Researcher: The target is a zinc finger DksA/TraR C4-type domain-containing protein from Verrucomicrobiota. Its site is mostly helical, mixing charged, polar and hydrophobic side chains. The binder is an antibody Fv, numbered sequentially along each chain.

Target: MDASQIKALKEKVQAMLKELEAELHASAGDEAVVTLDTSIGRLSRMDAMQQQQMALELKRRKEQYRLRLENALKRIDQGTYGRCGRCKGLITAERLEIQPDAVLCVRCAAPKYR

Starting design: VH: QVQLQESGPGLVKPSETLSLTCTVSGFSHYLQDIHWVRQAPGKGLEWLGVINLDGLTAYNTPFTSRLTISVDTSKNQFSLKLSSVTAADTAVYYCARAFFSYFDHWGQGTLVTVSS VL: EIVLTQSPDFQSVTPKEKVTITCRASQSLKTPVHWYQQKPDQSPKLLIKHNSELVSGIPSRFSGSGSGTDFTLTINSLEAEDAATYYCQQSENFRFTFGQGTKLEIK

Modelled complex:
Amino acid sequence: MDASQIKALKEKVQAMLKELEAELHASAGDEAVVTLDTSIGRLSRMDAMQQQQMALELKRRKEQYRLRLENALKRIDQGTYGRCGRCKGLITAERLEIQPDAVLCVRCAAPKYR
Amino acid sequence: QVQLQESGPGLVKPSETLSLTCTVSGFSHYLQDIHWVRQAPGKGLEWLGVINLDGLTAYNTPFTSRLTISVDTSKNQFSLKLSSVTAADTAVYYCARAFFSYFDHWGQGTLVTVSS
Amino acid sequence: EIVLTQSPDFQSVTPKEKVTITCRASQSLKTPVHWYQQKPDQSPKLLIKHNSELVSGIPSRFSGSGSGTDFTLTINSLEAEDAATYYCQQSENFRFTFGQGTKLEIK
């Protein structure tokens, strides 16, 4: 990738981090407690617990994604952005445009998982 | 560039199961929470439920007994099944991607009519 | 269940006027409200996120404000292309609900 492509991707990652920080702040109450209440039927209580499980998993994914984007910025600053962590080959600009946090090329990222 | 496309039969008979597929491209697996939202003719938007990549679901309360949302991660396809449909289930059905709390990408929608 | 009640349900407006749409939640929200525009036979389009943050590519005549129970979408100097139905949406406790909608028409 040339310097202008890297600059554009850096600005994109910075904008995504700003957006993600806003979502982390906004969702601070989403994992709020599901209490067992005798007035709530068993089916409604199971639905509420499923929602809490989804909210907690979403929070984990937001935090993990933040760490991956911060790592992408670090790799840009270090001059290693766009190198596959496994084969050391190039990660295509097209892949990085879709997934700026990618650390593996398509070939190395696609074992049994997609 | 995120793209979502709904597909499925436009006509379903009462008491049968409505079945739709949403094909998604252009976003990372970390943000593949897919929601289903419907809109009856002349009415507002109604949230049905959500699924994440791991298959965890949450359904709107009125639909918990009739609604199943599933995912095939190998095809980036998300499915909706709504059983025991009536005329009240006639609507445009959307799939949408949420960036956590808001819907930033929507499919074109597909009209499903429930009629004998 | 959190109910979002919009006001007005319908408004006929003159171009260049200021339009205010309100969204009232049935209980105080700790999470933000988002706003969508929907034109006939089209999918909804996100306008405002996190109460007041304008989405990239949306004209600056749109703005949002509010917290707690009362939220507002404002269109400063309405244009003919703004004729549409507008929805507010919340996601507290991972339960997504929309307001009933506000239809704007041009006089």

Modeller: All structures and binding changes here come from a model's predictions for each variant, not from measurement. Binder residues are marked VH or VL.

Researcher: The first step makes VL T to I at position 31 and F to N at 94. The threonine grazes target A26 and D30, and the phenylalanine rests on M54 and L58. What happens?

Modeller: The modelled interaction is about the same, so the start remains the parent, the design each step builds on. Isoleucine settles against target A26 while asparagine makes only faint contacts, so a gain may offset a loss.

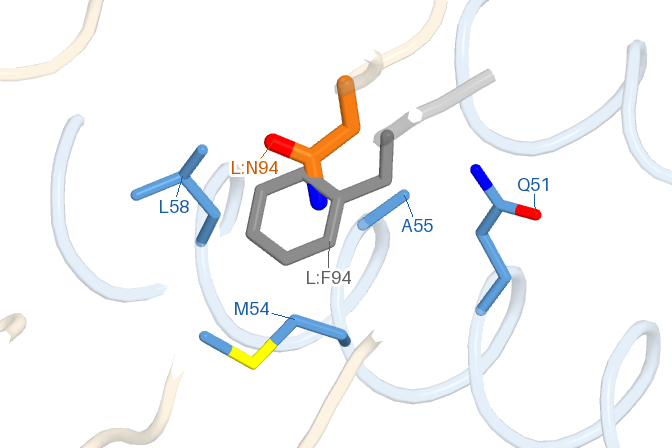
VL F to N at 94 near target Q51, M54 and L58, with the old side chain gray, the new orange and the target blue. Each close-up shows one of several predicted models, with close polar atoms joined by dashes; the text counts only contacts that most of the models share.

Researcher: What about VH T to P at 57 and F to Q at 99? The threonine hydrogen-bonds to target Q50; the ring lies against E19, L20 and E23.

Modeller: Little changes, and the parent stays. Proline keeps the backbone bond to target Q50 and glutamine just brushes E19, suggesting neither old side chain is essential.

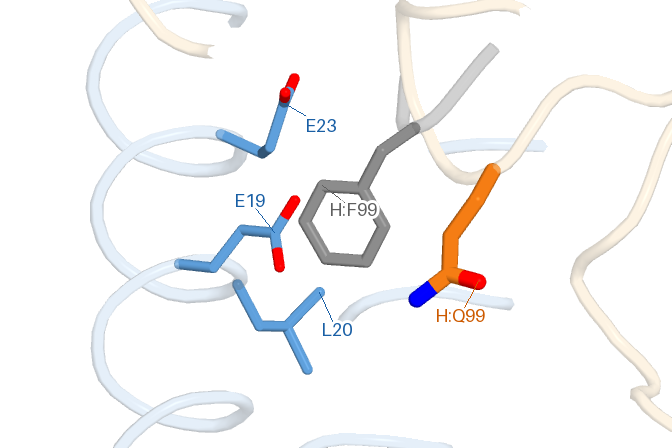
VH F to Q at 99, with target E19, L20 and E23.

Researcher: And VH H to D at 29 with L to V at 31? The histidine has no lasting contact; the leucine meets target Y65.

Modeller: The prediction holds level, and neither is kept. Aspartate only skims target Q99, and the shorter valine loosens its contact with Y65 at little apparent cost.

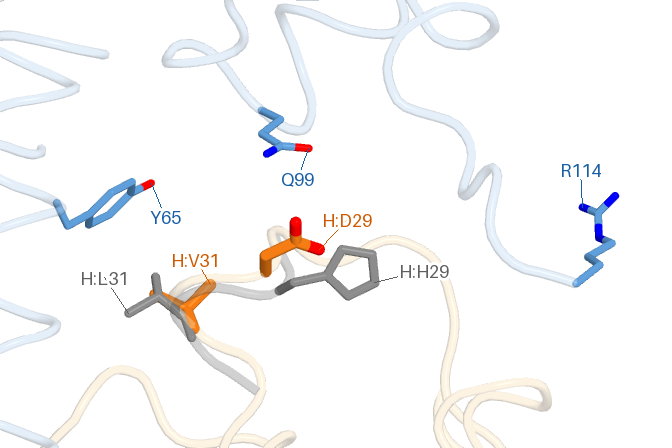
VH H to D at 29 and L to V at 31, with target Y65 and Q99.

Researcher: What does VL E to T at 53 do? The glutamate makes no stable contact with the target.

Modeller: The modelled interaction gets stronger, and this becomes the parent. Threonine has no stable partner either, so contacts don't explain it. Removing negative charge may help a loop that faces target E19 and E23.

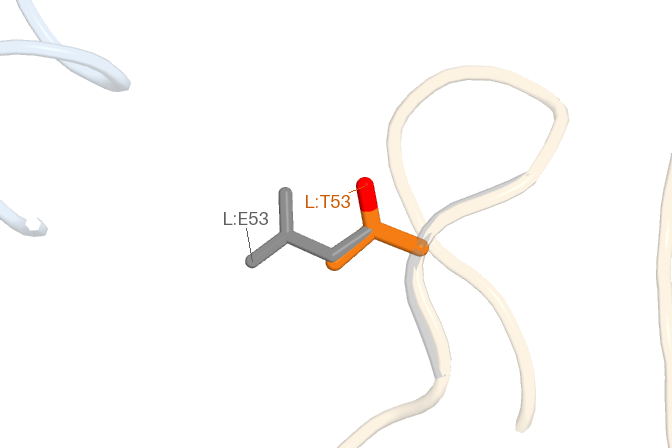
VL E to T at 53, with the old binder overlaid on the new pose and no target residue near enough to draw.

Researcher: Next come VH G to A at 26 and S to N at 101. The glycine grazes target I98; the serine hydrogen-bonds to E23.

Modeller: There is no clear shift, so the parent stands. Alanine has no steady partner, and asparagine sits loosely by target E23, L58 and K62. A new hydrogen bond from VL H50 to target E19 may compensate.

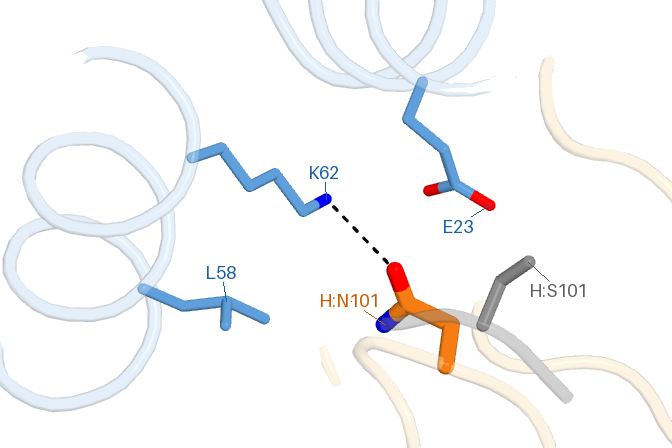
VH S to N at 101, with target E23, L58 and K62.

Researcher: How about VL F to M at 94 and R to P at 95? The phenylalanine lies on target M54 and L58; the arginine leans on Q51 and hydrogen-bonds to it.

Modeller: Together they strengthen the modelled interaction, and both carry forward. Methionine fits against target Q51 and M54, while proline hardly reaches Q51. VH F100 gains contact with target Y65, and VL K30 with target A26. Proline may stiffen the loop usefully, but neither replacement is isolated.

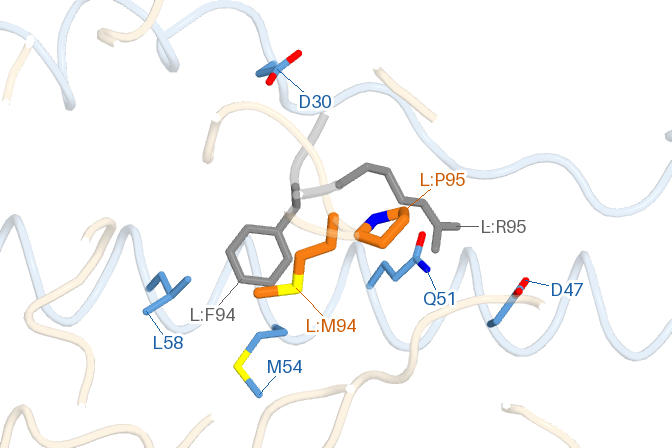
VL F to M at 94 and R to P at 95, with target Q51, M54 and L58.

Researcher: Now VH takes L to A at 31, L to N at 56 and A to L at 58. The old residues contact, respectively, target R61 and Y65; Q53, M54 and E57; and Q51 and M54.

Modeller: The modelled interaction gets much weaker, and the parent stays. VH A31 and N56 retain only glancing contacts. VH L58 meets target Q50, Q51 and M54, and Q51 trades its backbone partner, VH Y59, for VL M94. Lost hydrophobic contact and crowding could both contribute.

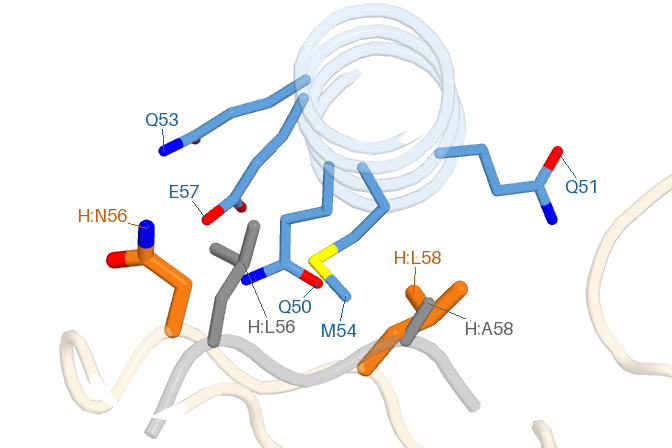
VH A to L at 58 and L to N at 56, with target Q50, Q51, M54 and E57.

Researcher: And VL K to R at 30, where lysine rests against target A26?

Modeller: The result is essentially unchanged, so lysine stays. Arginine makes the same contact, as suits a similar side chain, though VL K49 loses its salt bridge to target E19.

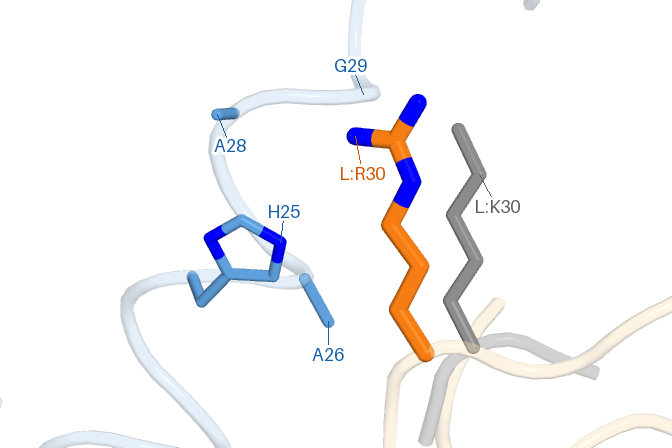
VL K to R at 30, with target H25, A26 and G29.

Researcher: What of VL F to Y at 96? That ring has no consistent target contact.

Modeller: It comes out about even and isn't adopted. Tyrosine just reaches target L58, so its hydroxyl seems to add little.

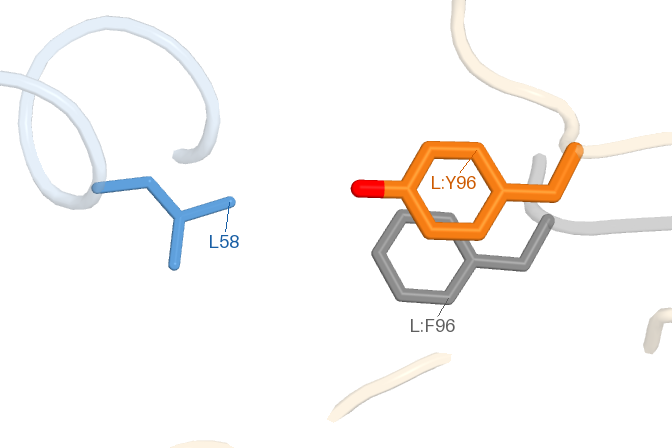
VL F to Y at 96, with target L58.

Researcher: Then VH D to V at 33 and S to K at 101? The aspartate forms a salt bridge with target R61; the serine hydrogen-bonds to E23.

Modeller: This pair weakens the modelled interaction and is dropped. Valine meets target L58, and lysine lies along E23 and pairs with D30. However, VH F100 loses target R61, K62 and Y65, which may outweigh the gains.

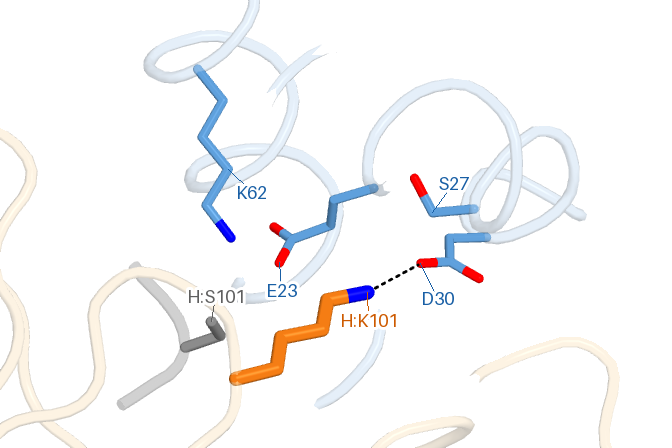
VH S to K at 101, with target E23, D30 and K62.

Researcher: What follows from VH F to W at 27 and A to G at 58? The phenylalanine has no steady partner; the alanine nestles against target Q51 and M54.

Modeller: A far weaker modelled interaction, so neither is kept. Tryptophan finds no stable contact, glycine scarcely reaches target Q51 and M54, and VL M94 slips off target Q51. Alanine's methyl group may be a close fit, though the bulkier tryptophan could also disturb its own loop.

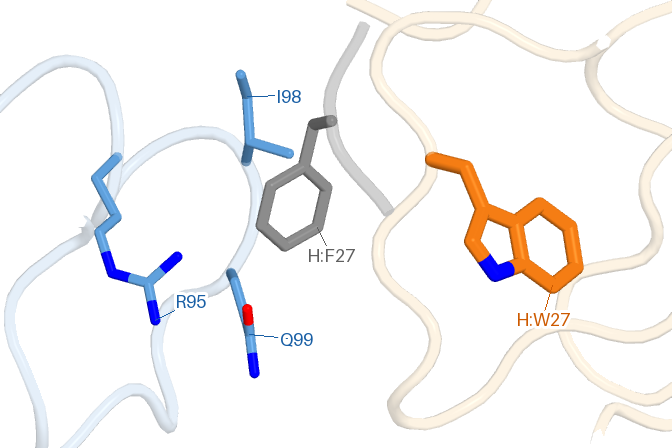
VH F to W at 27, with target R95, I98 and Q99.

Researcher: And VH F to D at 100? The ring sits among target L20, R61, K62 and Y65.

Modeller: The modelled interaction becomes much weaker, and phenylalanine stays. The predicted complex is too uncertain to read contacts from. A small charged group probably cannot replace a ring covering leucine, tyrosine and the hydrocarbon stems of basic residues.

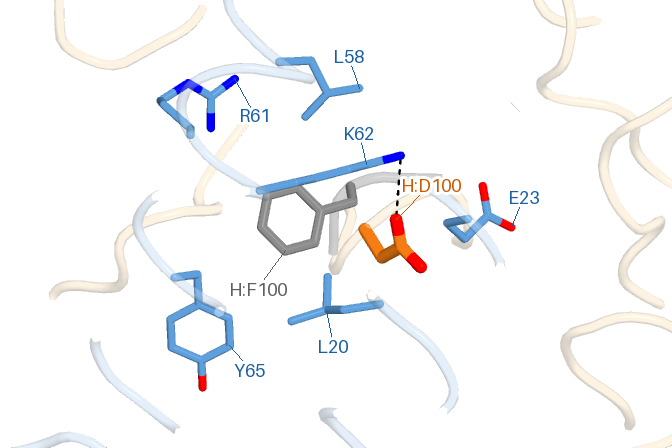
VH F to D at 100, with target L20, R61, K62 and Y65.

Researcher: How do VH Y to P at 30 and L to Q at 56 fare? The tyrosine lies against target Y65 and R68, hydrogen-bonding to R68 and D101; the leucine covers Q53, M54 and E57.

Modeller: About as well as the parent, which remains. Both new residues touch the target only lightly. VH N52 gains contact with target R61 and VH D54 forms a salt bridge to it, perhaps making up the difference.

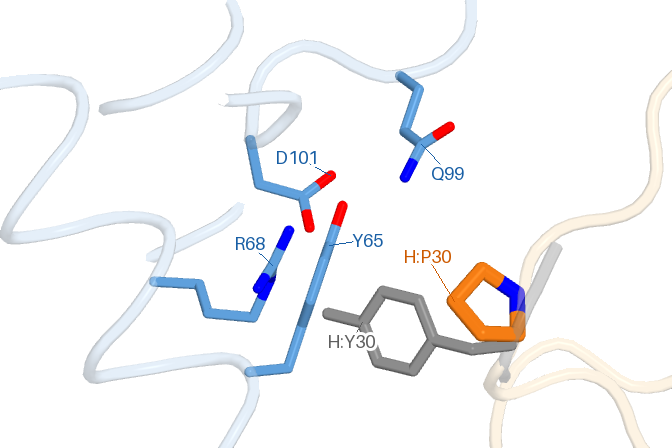
VH Y to P at 30, with target Y65, R68 and D101.

Researcher: This step combines VH D to T at 33, VH A to T at 98 and VL F to Y at 96. Only the aspartate has a steady contact, its salt bridge to target R61.

Modeller: The modelled interaction grows stronger, and all three enter the parent. VH T33 and VL Y96 skim target L58, and VH T98 has no stable partner. VH Y30 gains a backbone bond to target R61 and contact with R61 and Q64, while VH F100 leaves target R61 and K62. The benefit may come from loops resettling; the VL tyrosine alone makes no clear difference.

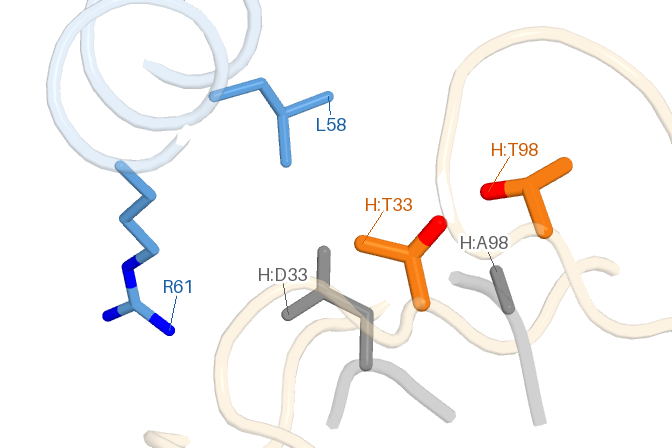
VH D to T at 33 and A to T at 98, with target L58 and R61.

Researcher: What about VH N to F at 52, VH F to M at 99 and VL K to R at 30? The old residues touch target M54, Y65 and, faintly, A26, respectively.

Modeller: The modelled interaction is weaker, so the parent holds. The new ring spans target M54, L58 and R61, and arginine pairs with target D30. But methionine has no lasting contact, and VH Y30 loses its packing against target R61 and Q64. The added bulk may displace useful contacts.

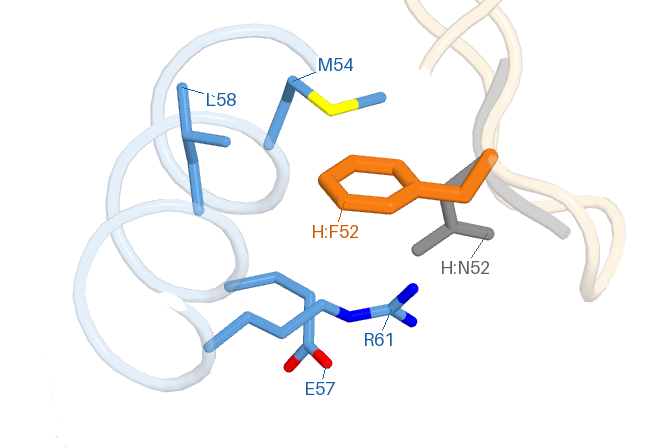
VH N to F at 52, with target M54, L58 and R61.

Researcher: And VH T to G at 98, with VL S to N at 91 and M to F at 94? Only the methionine steadily touches the target, at Q51 and M54.

Modeller: The prediction hardly moves, and none is retained. Glycine and asparagine make no firm contact, while phenylalanine covers target Q51, M54 and A55, suggesting either hydrophobic residue serves there.

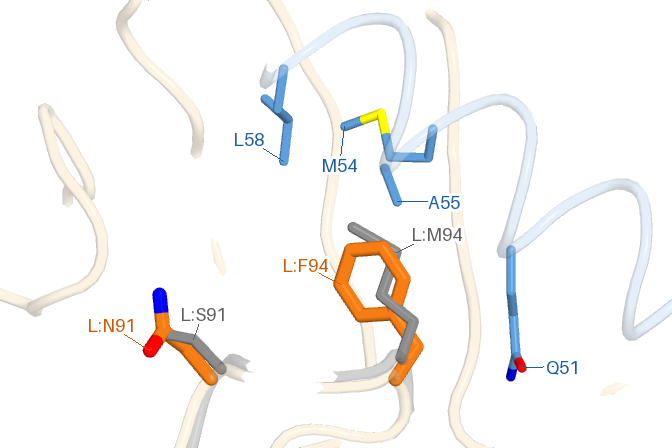
VL M to F at 94 and S to N at 91, with target Q51, M54 and A55.

Researcher: Which design is best overall?

Modeller: The one carrying VH T33 and T98 with VL T53, M94, P95 and Y96. Its modelled interaction is much stronger than the start's, with moderate confidence in the interface.

Final design: VH: QVQLQESGPGLVKPSETLSLTCTVSGFSHYLQTIHWVRQAPGKGLEWLGVINLDGLTAYNTPFTSRLTISVDTSKNQFSLKLSSVTAADTAVYYCARTFFSYFDHWGQGTLVTVSS VL: EIVLTQSPDFQSVTPKEKVTITCRASQSLKTPVHWYQQKPDQSPKLLIKHNSTLVSGIPSRFSGSGSGTDFTLTINSLEAEDAATYYCQQSENMPYTFGQGTKLEIK

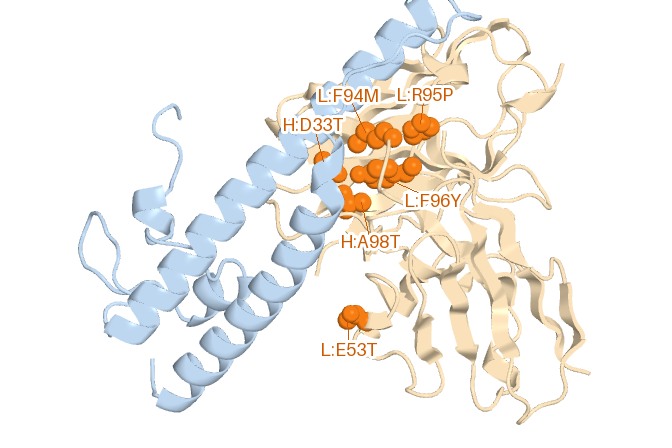
The final complex, with the target pale blue, the binder pale orange and side chains differing from the start as orange spheres.

Researcher: So what does this target want from a binder?

Modeller: The predictions most clearly favor phenylalanine over aspartate at VH 100, against target L20 and Y65. Around target Q51 and M54, they favor methionine or phenylalanine at VL 94 beside proline at 95, and alanine at VH 58, although its larger and smaller replacements come only with other changes. The best design meets target E19 and E23 with hydrogen-bond donors and positive charge, through VH S101 and Y102 and VL K49 and H50.

They also favor threonine over glutamate at VL 53 and, in combination, threonine at VH 33, whose original salt bridge appears dispensable. VH 30, 56 and 99 tolerate some change. The predictions disfavor the combinations containing lysine at VH 101 or phenylalanine at VH 52, where new contacts come at the expense of existing ones around target R61.